# Side-chain swaps in a minibinder against an Ignicoccus exosome subunit

The target was an exosome subunit from the archaeon Ignicoccus, possibly a single domain of that protein. The site consisted mainly of β-strands and adjoining loops, faced by a helical, 69-residue minibinder.

Target sequence: MIERVEVTVIIHATEDPEKVMESVFNLLGLNKEDVDEVETLRSRGHHGNPITYVKMVIKGKKAQKALRNIISRMDELEYQILKREMDLRTEGSKLYLRFDKQRAYLNEVSLSTGSDVVRVVAVFKGRVDEGALEKFRRADSAGR

Starting binder: GNQHNYETLRDFVFDNRQSMSSDELQIGVELFRRAVKEGKVKGEAGKADVEDEEELEKAFLEFARLVNQ

Backbone model:
């Protein structure tokens, strides 16, 4: 059971914000209207060019849909790696995921260990267990 | 809300526990500054001068170290 999904992204000074947000919505399989809360923070630029931090919150069934869109589209090898690393990516009821931002723009789901990422925190109503993601993999057809 | 601001800061710190790029550090410091201004950061780190960038960065890094220990 998913309570919410929190998505964060850094928009670097040289990037087109519209393309960065397209990456986010490609990943989620959602529209702008599906987002429940949006927060934007712009750096002061004291140590370099200004950058923008965007946090979005998606709640309830839309959050479940977003997580399904992500998990069902992962490469099988990457999904097996994610399953093996679940405890490393979990704190309490939160599962922390990171996806390649450039691949997301190309409408691909690719786990990333780098810093140029779309960050996703899936907040479960209870403890995160290994079985929680399996139902999202089984919805891998053209299905919703 | 100001309650979500502290949670956002802690989530950011945890997600970036392995390393931070310079852009991630820049954002982390801004999230920290906001939380300090709101009185949400306890201890010595919460006493940092939010307008002294070097002091604030040091305080943020110490905060992050404590969160991730």

All structures, and all gains, losses and neutral effects described here, were computed rather than measured. Each variant was compared with the template, meaning the best design up to that point. Swaps always refer to binder residues.

## 1. I27V + L31M + R33W

I27V + L31M + R33W was predicted to diminish binding sharply. In helix 2, I27 had rested on target I10, I51 and Y53, L31 on target L41 and Y53, and R33 against the like-charged target R44. The variant could not be placed reliably. Reshaping the hydrophobic contacts may have been costly, but no swap was isolated.

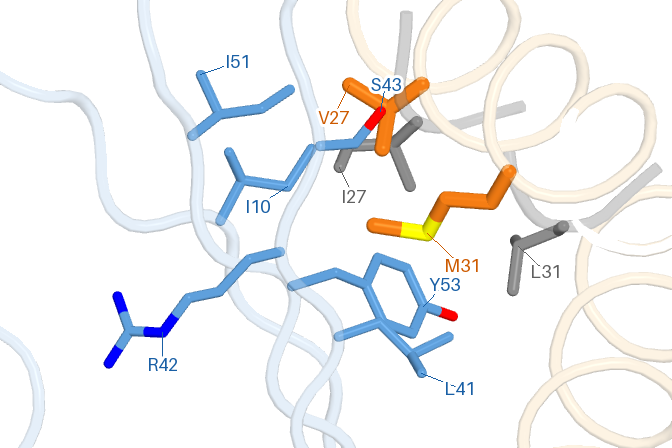
I27V and L31M near target I10, L41, I51 and Y53, with old side chains gray, new ones orange and target residues blue. Throughout, dashed lines are the polar contacts of just the one model drawn; the discussion ignores those that don't recur across predictions.

## 2. E53M

E53M alone was predicted to diminish binding greatly. The helix 3 glutamate had lain against target H46, and methionine gave no dependable pose. That modest contact hardly explained the loss, although an acid might suit the nearby target R44.

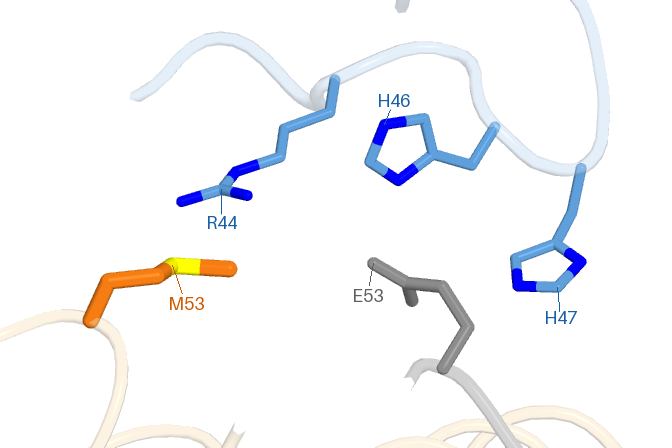
E53M, laid onto the template's pose, near target R44, H46 and H47.

## 3. F12W + R17Q + E51P

Predicted binding was essentially unchanged by F12W + R17Q + E51P, so the template stayed. In helix 1, W12 kept phenylalanine's contact with target Y53 and also reached target T8, I10 and R119. The loop swaps removed R17's hydrogen bond to the target L88 backbone and E51's salt bridge to target R44. Either these links mattered little or the larger ring offset their loss.

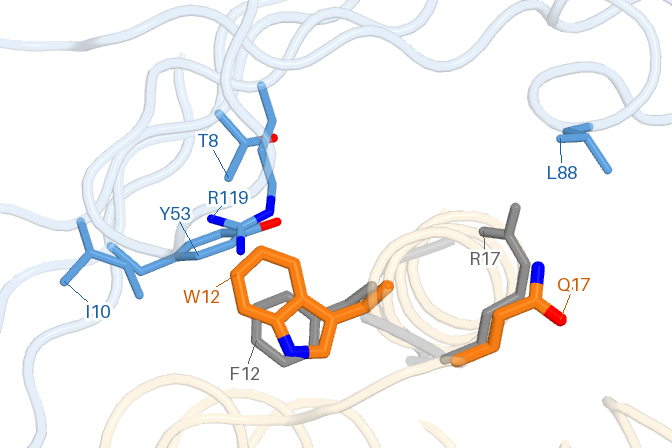
F12W and R17Q with target T8, I10, Y53, L88 and R119.

## 4. D15E

D15E was predicted to diminish binding severely. The helix 1 aspartate had sat against target R98 and formed a salt bridge with target R119, whereas glutamate left the complex uncertain. Since the charge was preserved, the extra methylene probably misplaced the carboxylate.

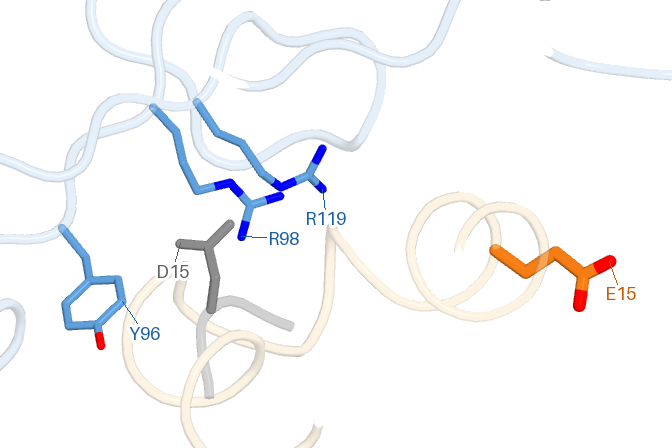
D15E, laid onto the template's pose, beside target Y96, R98 and R119.

## 5. E30S

A large drop in binding was predicted for E30S. From helix 2, E30 had stretched across target L41, S43 and R44. No trustworthy pose emerged with serine, which presumably lacked both the reach and the charge to complement this patch.

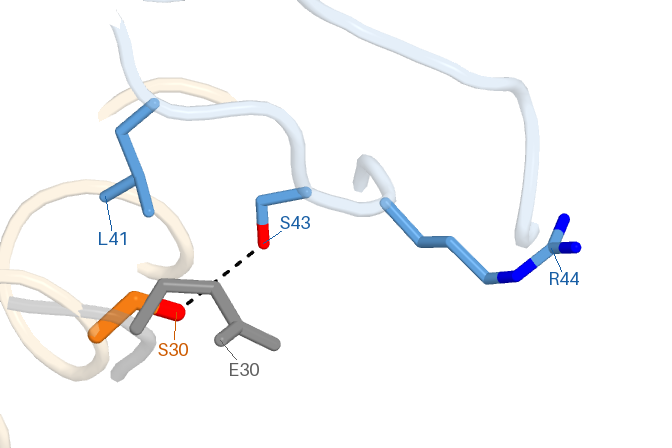
E30S beside target L41, S43 and R44.

## 6. R17S + E24A + L31A

Together, R17S + E24A + L31A were predicted to diminish binding heavily. R17 had bonded to the target L88 backbone, E24 had touched target S115 and paired with R119, and L31 had covered target L41 and Y53. The variant's placement was unreliable. Because variant 3 tolerated losing R17, the two helix 2 truncations were the likelier causes.

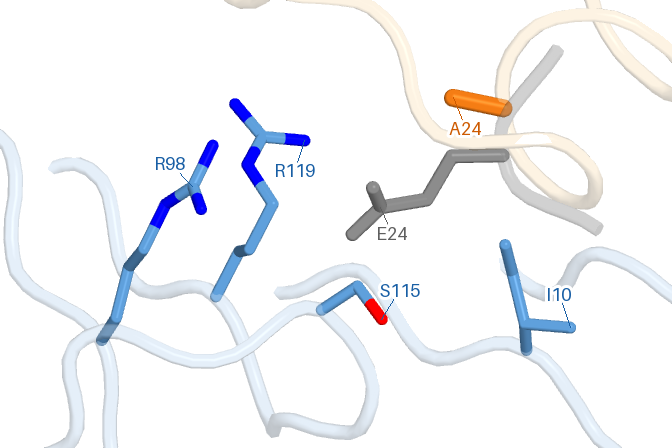
E24A near target I10, R98, S115 and R119.

## 7. H4F + S22E

H4F + S22E was predicted to boost binding and became the template. Neither original residue had made a stable contact. F4, in the N-terminal loop, lay across target E39, T40, L41, Y53 and K55, while E22 in helix 2 only grazed target H46. Binder Q3 also gained hydrogen bonds to target E37 and E39, though a few contacts elsewhere lapsed. The phenyl ring plausibly anchored the N-terminus on the strands, but it was not tested alone.

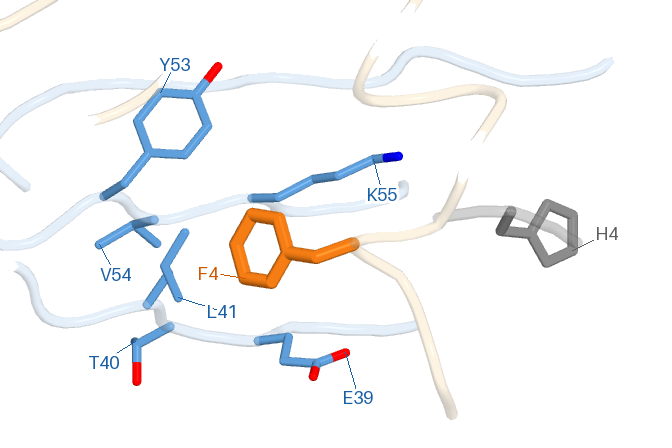
H4F, with the old binder laid onto the new pose, against target E39, T40, L41, Y53 and K55.

## 8. D23L

D23L was predicted to diminish binding drastically. In helix 2, D23 had hydrogen-bonded to target H12 and lain against I51. Leucine, which cannot form that side-chain bond, yielded no well-defined complex, suggesting that this spot needed a polar partner.

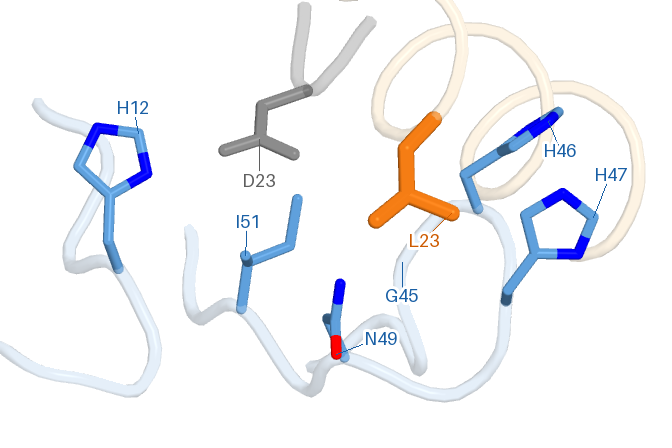
D23L, laid onto the template's pose, near target H12, H47, N49 and I51.

## 9. Q26Y + I27K

For Q26Y + I27K, the prediction was a steep fall in binding. In helix 2, Q26 had touched target G45, and I27 had nestled among target I10, I51 and Y53. No convincing pose was found. Burying a lysine in that hydrophobic patch was probably unfavorable, and the bulky tyrosine may have added crowding.

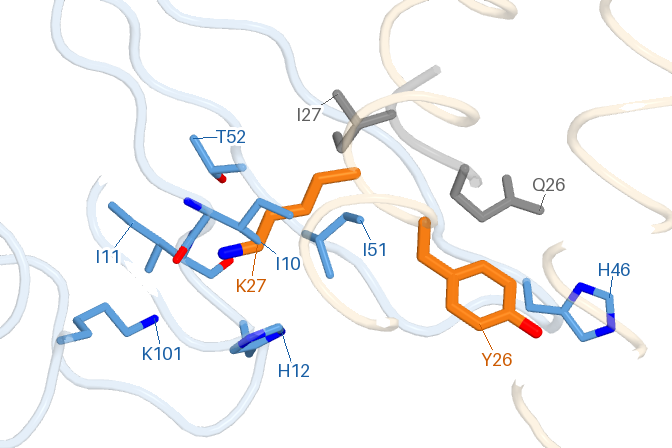
Q26Y and I27K, laid onto the template's pose, near target I10, H12, H46 and I51.

## 10. F14S + E24H

F14S + E24H was predicted to diminish binding. Serine lost the contacts that F14, in helix 1, had made with target E91 and Y96. H24 touched target I10 but gave up glutamate's contact with S115 and salt bridge to R119. Binder D11 gained a salt bridge to that arginine, apparently without making up the difference.

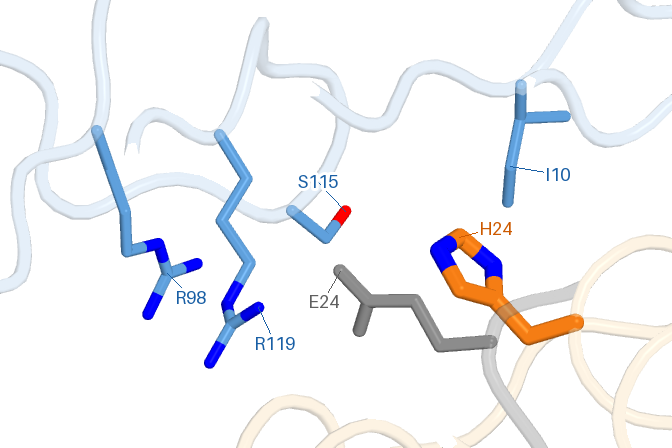
E24H among target I10, R98, S115 and R119.

## 11. Q3M

Q3M was predicted to boost binding and was carried forward. The N-terminal glutamine had hydrogen-bonded to target E37 and touched E39, K55 and V57. Methionine gave up that bond and the V57 contact but reached target V38 and M56, keeping the backbone hydrogen bonds to E39 and K55. A nonpolar chain seemed better suited to lying along these strands, whose charged residues also offer hydrocarbon surface.

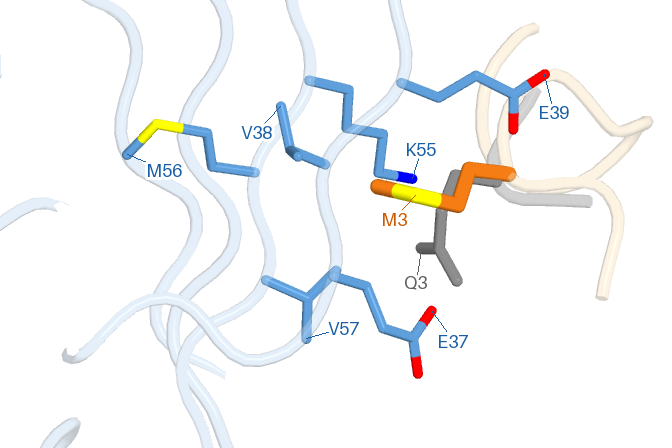
Q3M against target E37, V38, E39, K55, M56 and V57.

## 12. F14M + E24L + R33K

The combination F14M + E24L + R33K was predicted to diminish binding strongly. M14 touched target E91 instead of Y96, L24 lay against target I10 and R119 without the salt bridge, and K33 lost arginine's contact with target R44. As in variant 10, the ring at 14 and the acid at 24 disappeared together, so their effects could not be separated.

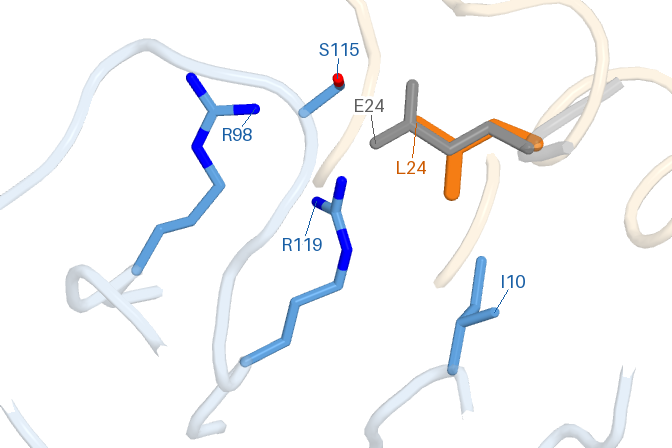
E24L near target I10, R98, S115 and R119.

## 13. M3L + S21D + A64Y

A boost in binding was predicted for M3L + S21D + A64Y, which became the template. L3 covered much the same surface as methionine, trading target M56 for V57 and retaining the backbone bond to E39, though not to K55. In the loop before helix 2, D21 hydrogen-bonded to target S115, which serine had only brushed. Position 64, in helix 3, stayed clear of the target, making the other two swaps the likelier contributors.

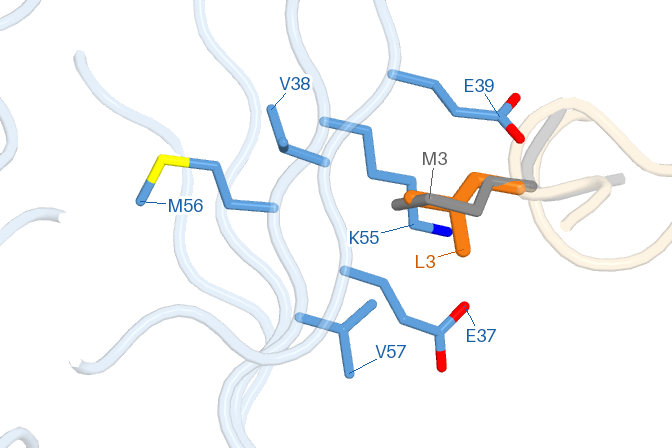
M3L against target E37, V38, E39, K55, M56 and V57.

## 14. F14A + R34M + E53Q

F14A + R34M + E53Q was predicted to diminish binding. M34, in helix 2, settled on target L41, which arginine had scarcely reached. However, A14 lost the contacts with target E91 and Y96, and Q53 lost the salt bridge that E53 by then formed with target R44. Either loss could have outweighed the new packing.

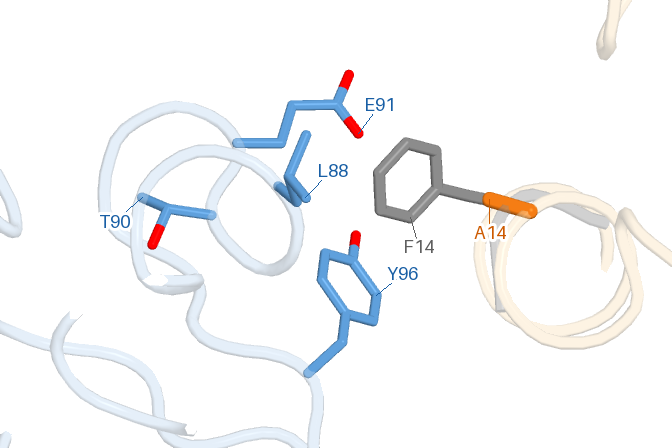
F14A near target L88, T90, E91 and Y96.

## 15. L25Q

L25Q had a neutral predicted effect and was not retained. Neither side chain at this helix 2 position engaged the target steadily, consistent with its tolerance of a polar replacement.

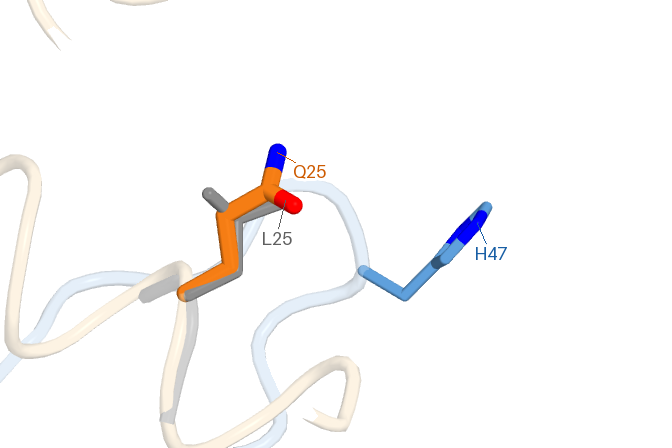
L25Q with target H47.

## 16. Q18D + Y64K

With Q18D + Y64K, predicted binding stayed about level, and the template was kept. Neither loop position 18 nor helix 3 position 64 held a target contact before or after. This supported the inference that Y64 had added little in variant 13.

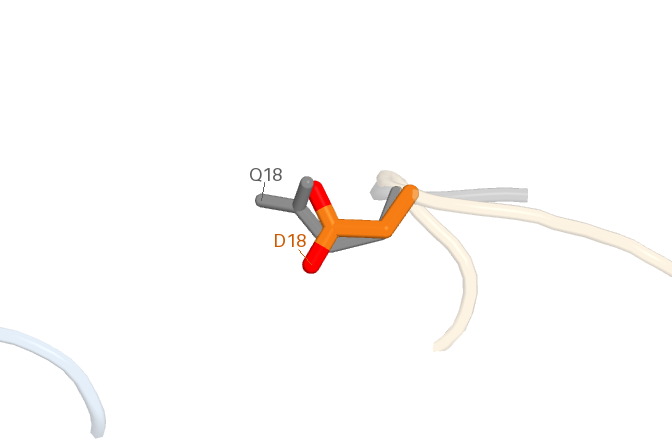
Q18D, with no target residue close enough to be drawn.

## The best design and what the predictions favored

Variant 13 was best overall. It carried Q3L + H4F + S21D + S22E + A64Y relative to the start, and was predicted to bind far better, with a confidently modelled interface.

Final binder: GNLFNYETLRDFVFDNRQSMDEDELQIGVELFRRAVKEGKVKGEAGKADVEDEEELEKAFLEFYRLVNQ

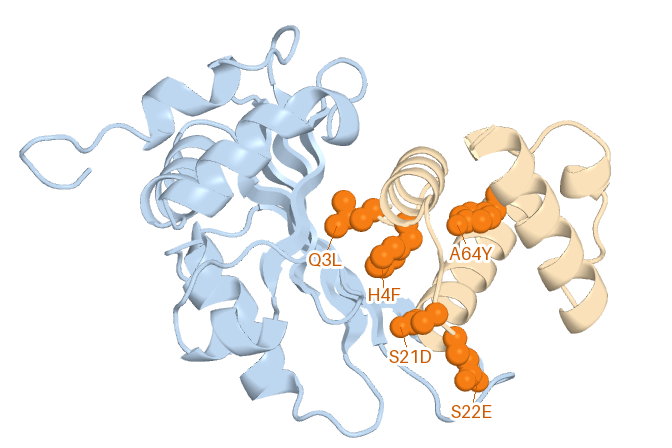
The final complex, with the target pale blue, the binder pale orange and side chains that differ from the start as orange spheres.

The predictions favored a nonpolar N-terminus, with leucine or methionine at binder position 3 and phenylalanine at 4, lying on the target strands around E39 and K55. They also favored keeping hydrophobic F12 (or W12), I27 and L31 over target I10, L41, I51 and Y53, and aromatic F14 beside target Y96, although these positions were only changed in combinations.

Around this packing, the predictions favored acids. Single swaps supported D15 at target R119, D23 at H12, E30 across L41 and S43, and E53 near R44. Combined swaps suggested E24 at target R119 and D21 at S115. Positions 18, 25 and 64 appeared permissive. The changes to avoid were lengthening D15, shortening E30, making D23 or E53 hydrophobic and, less certainly, removing the ring at 14, neutralizing E24 or placing a charge at 27.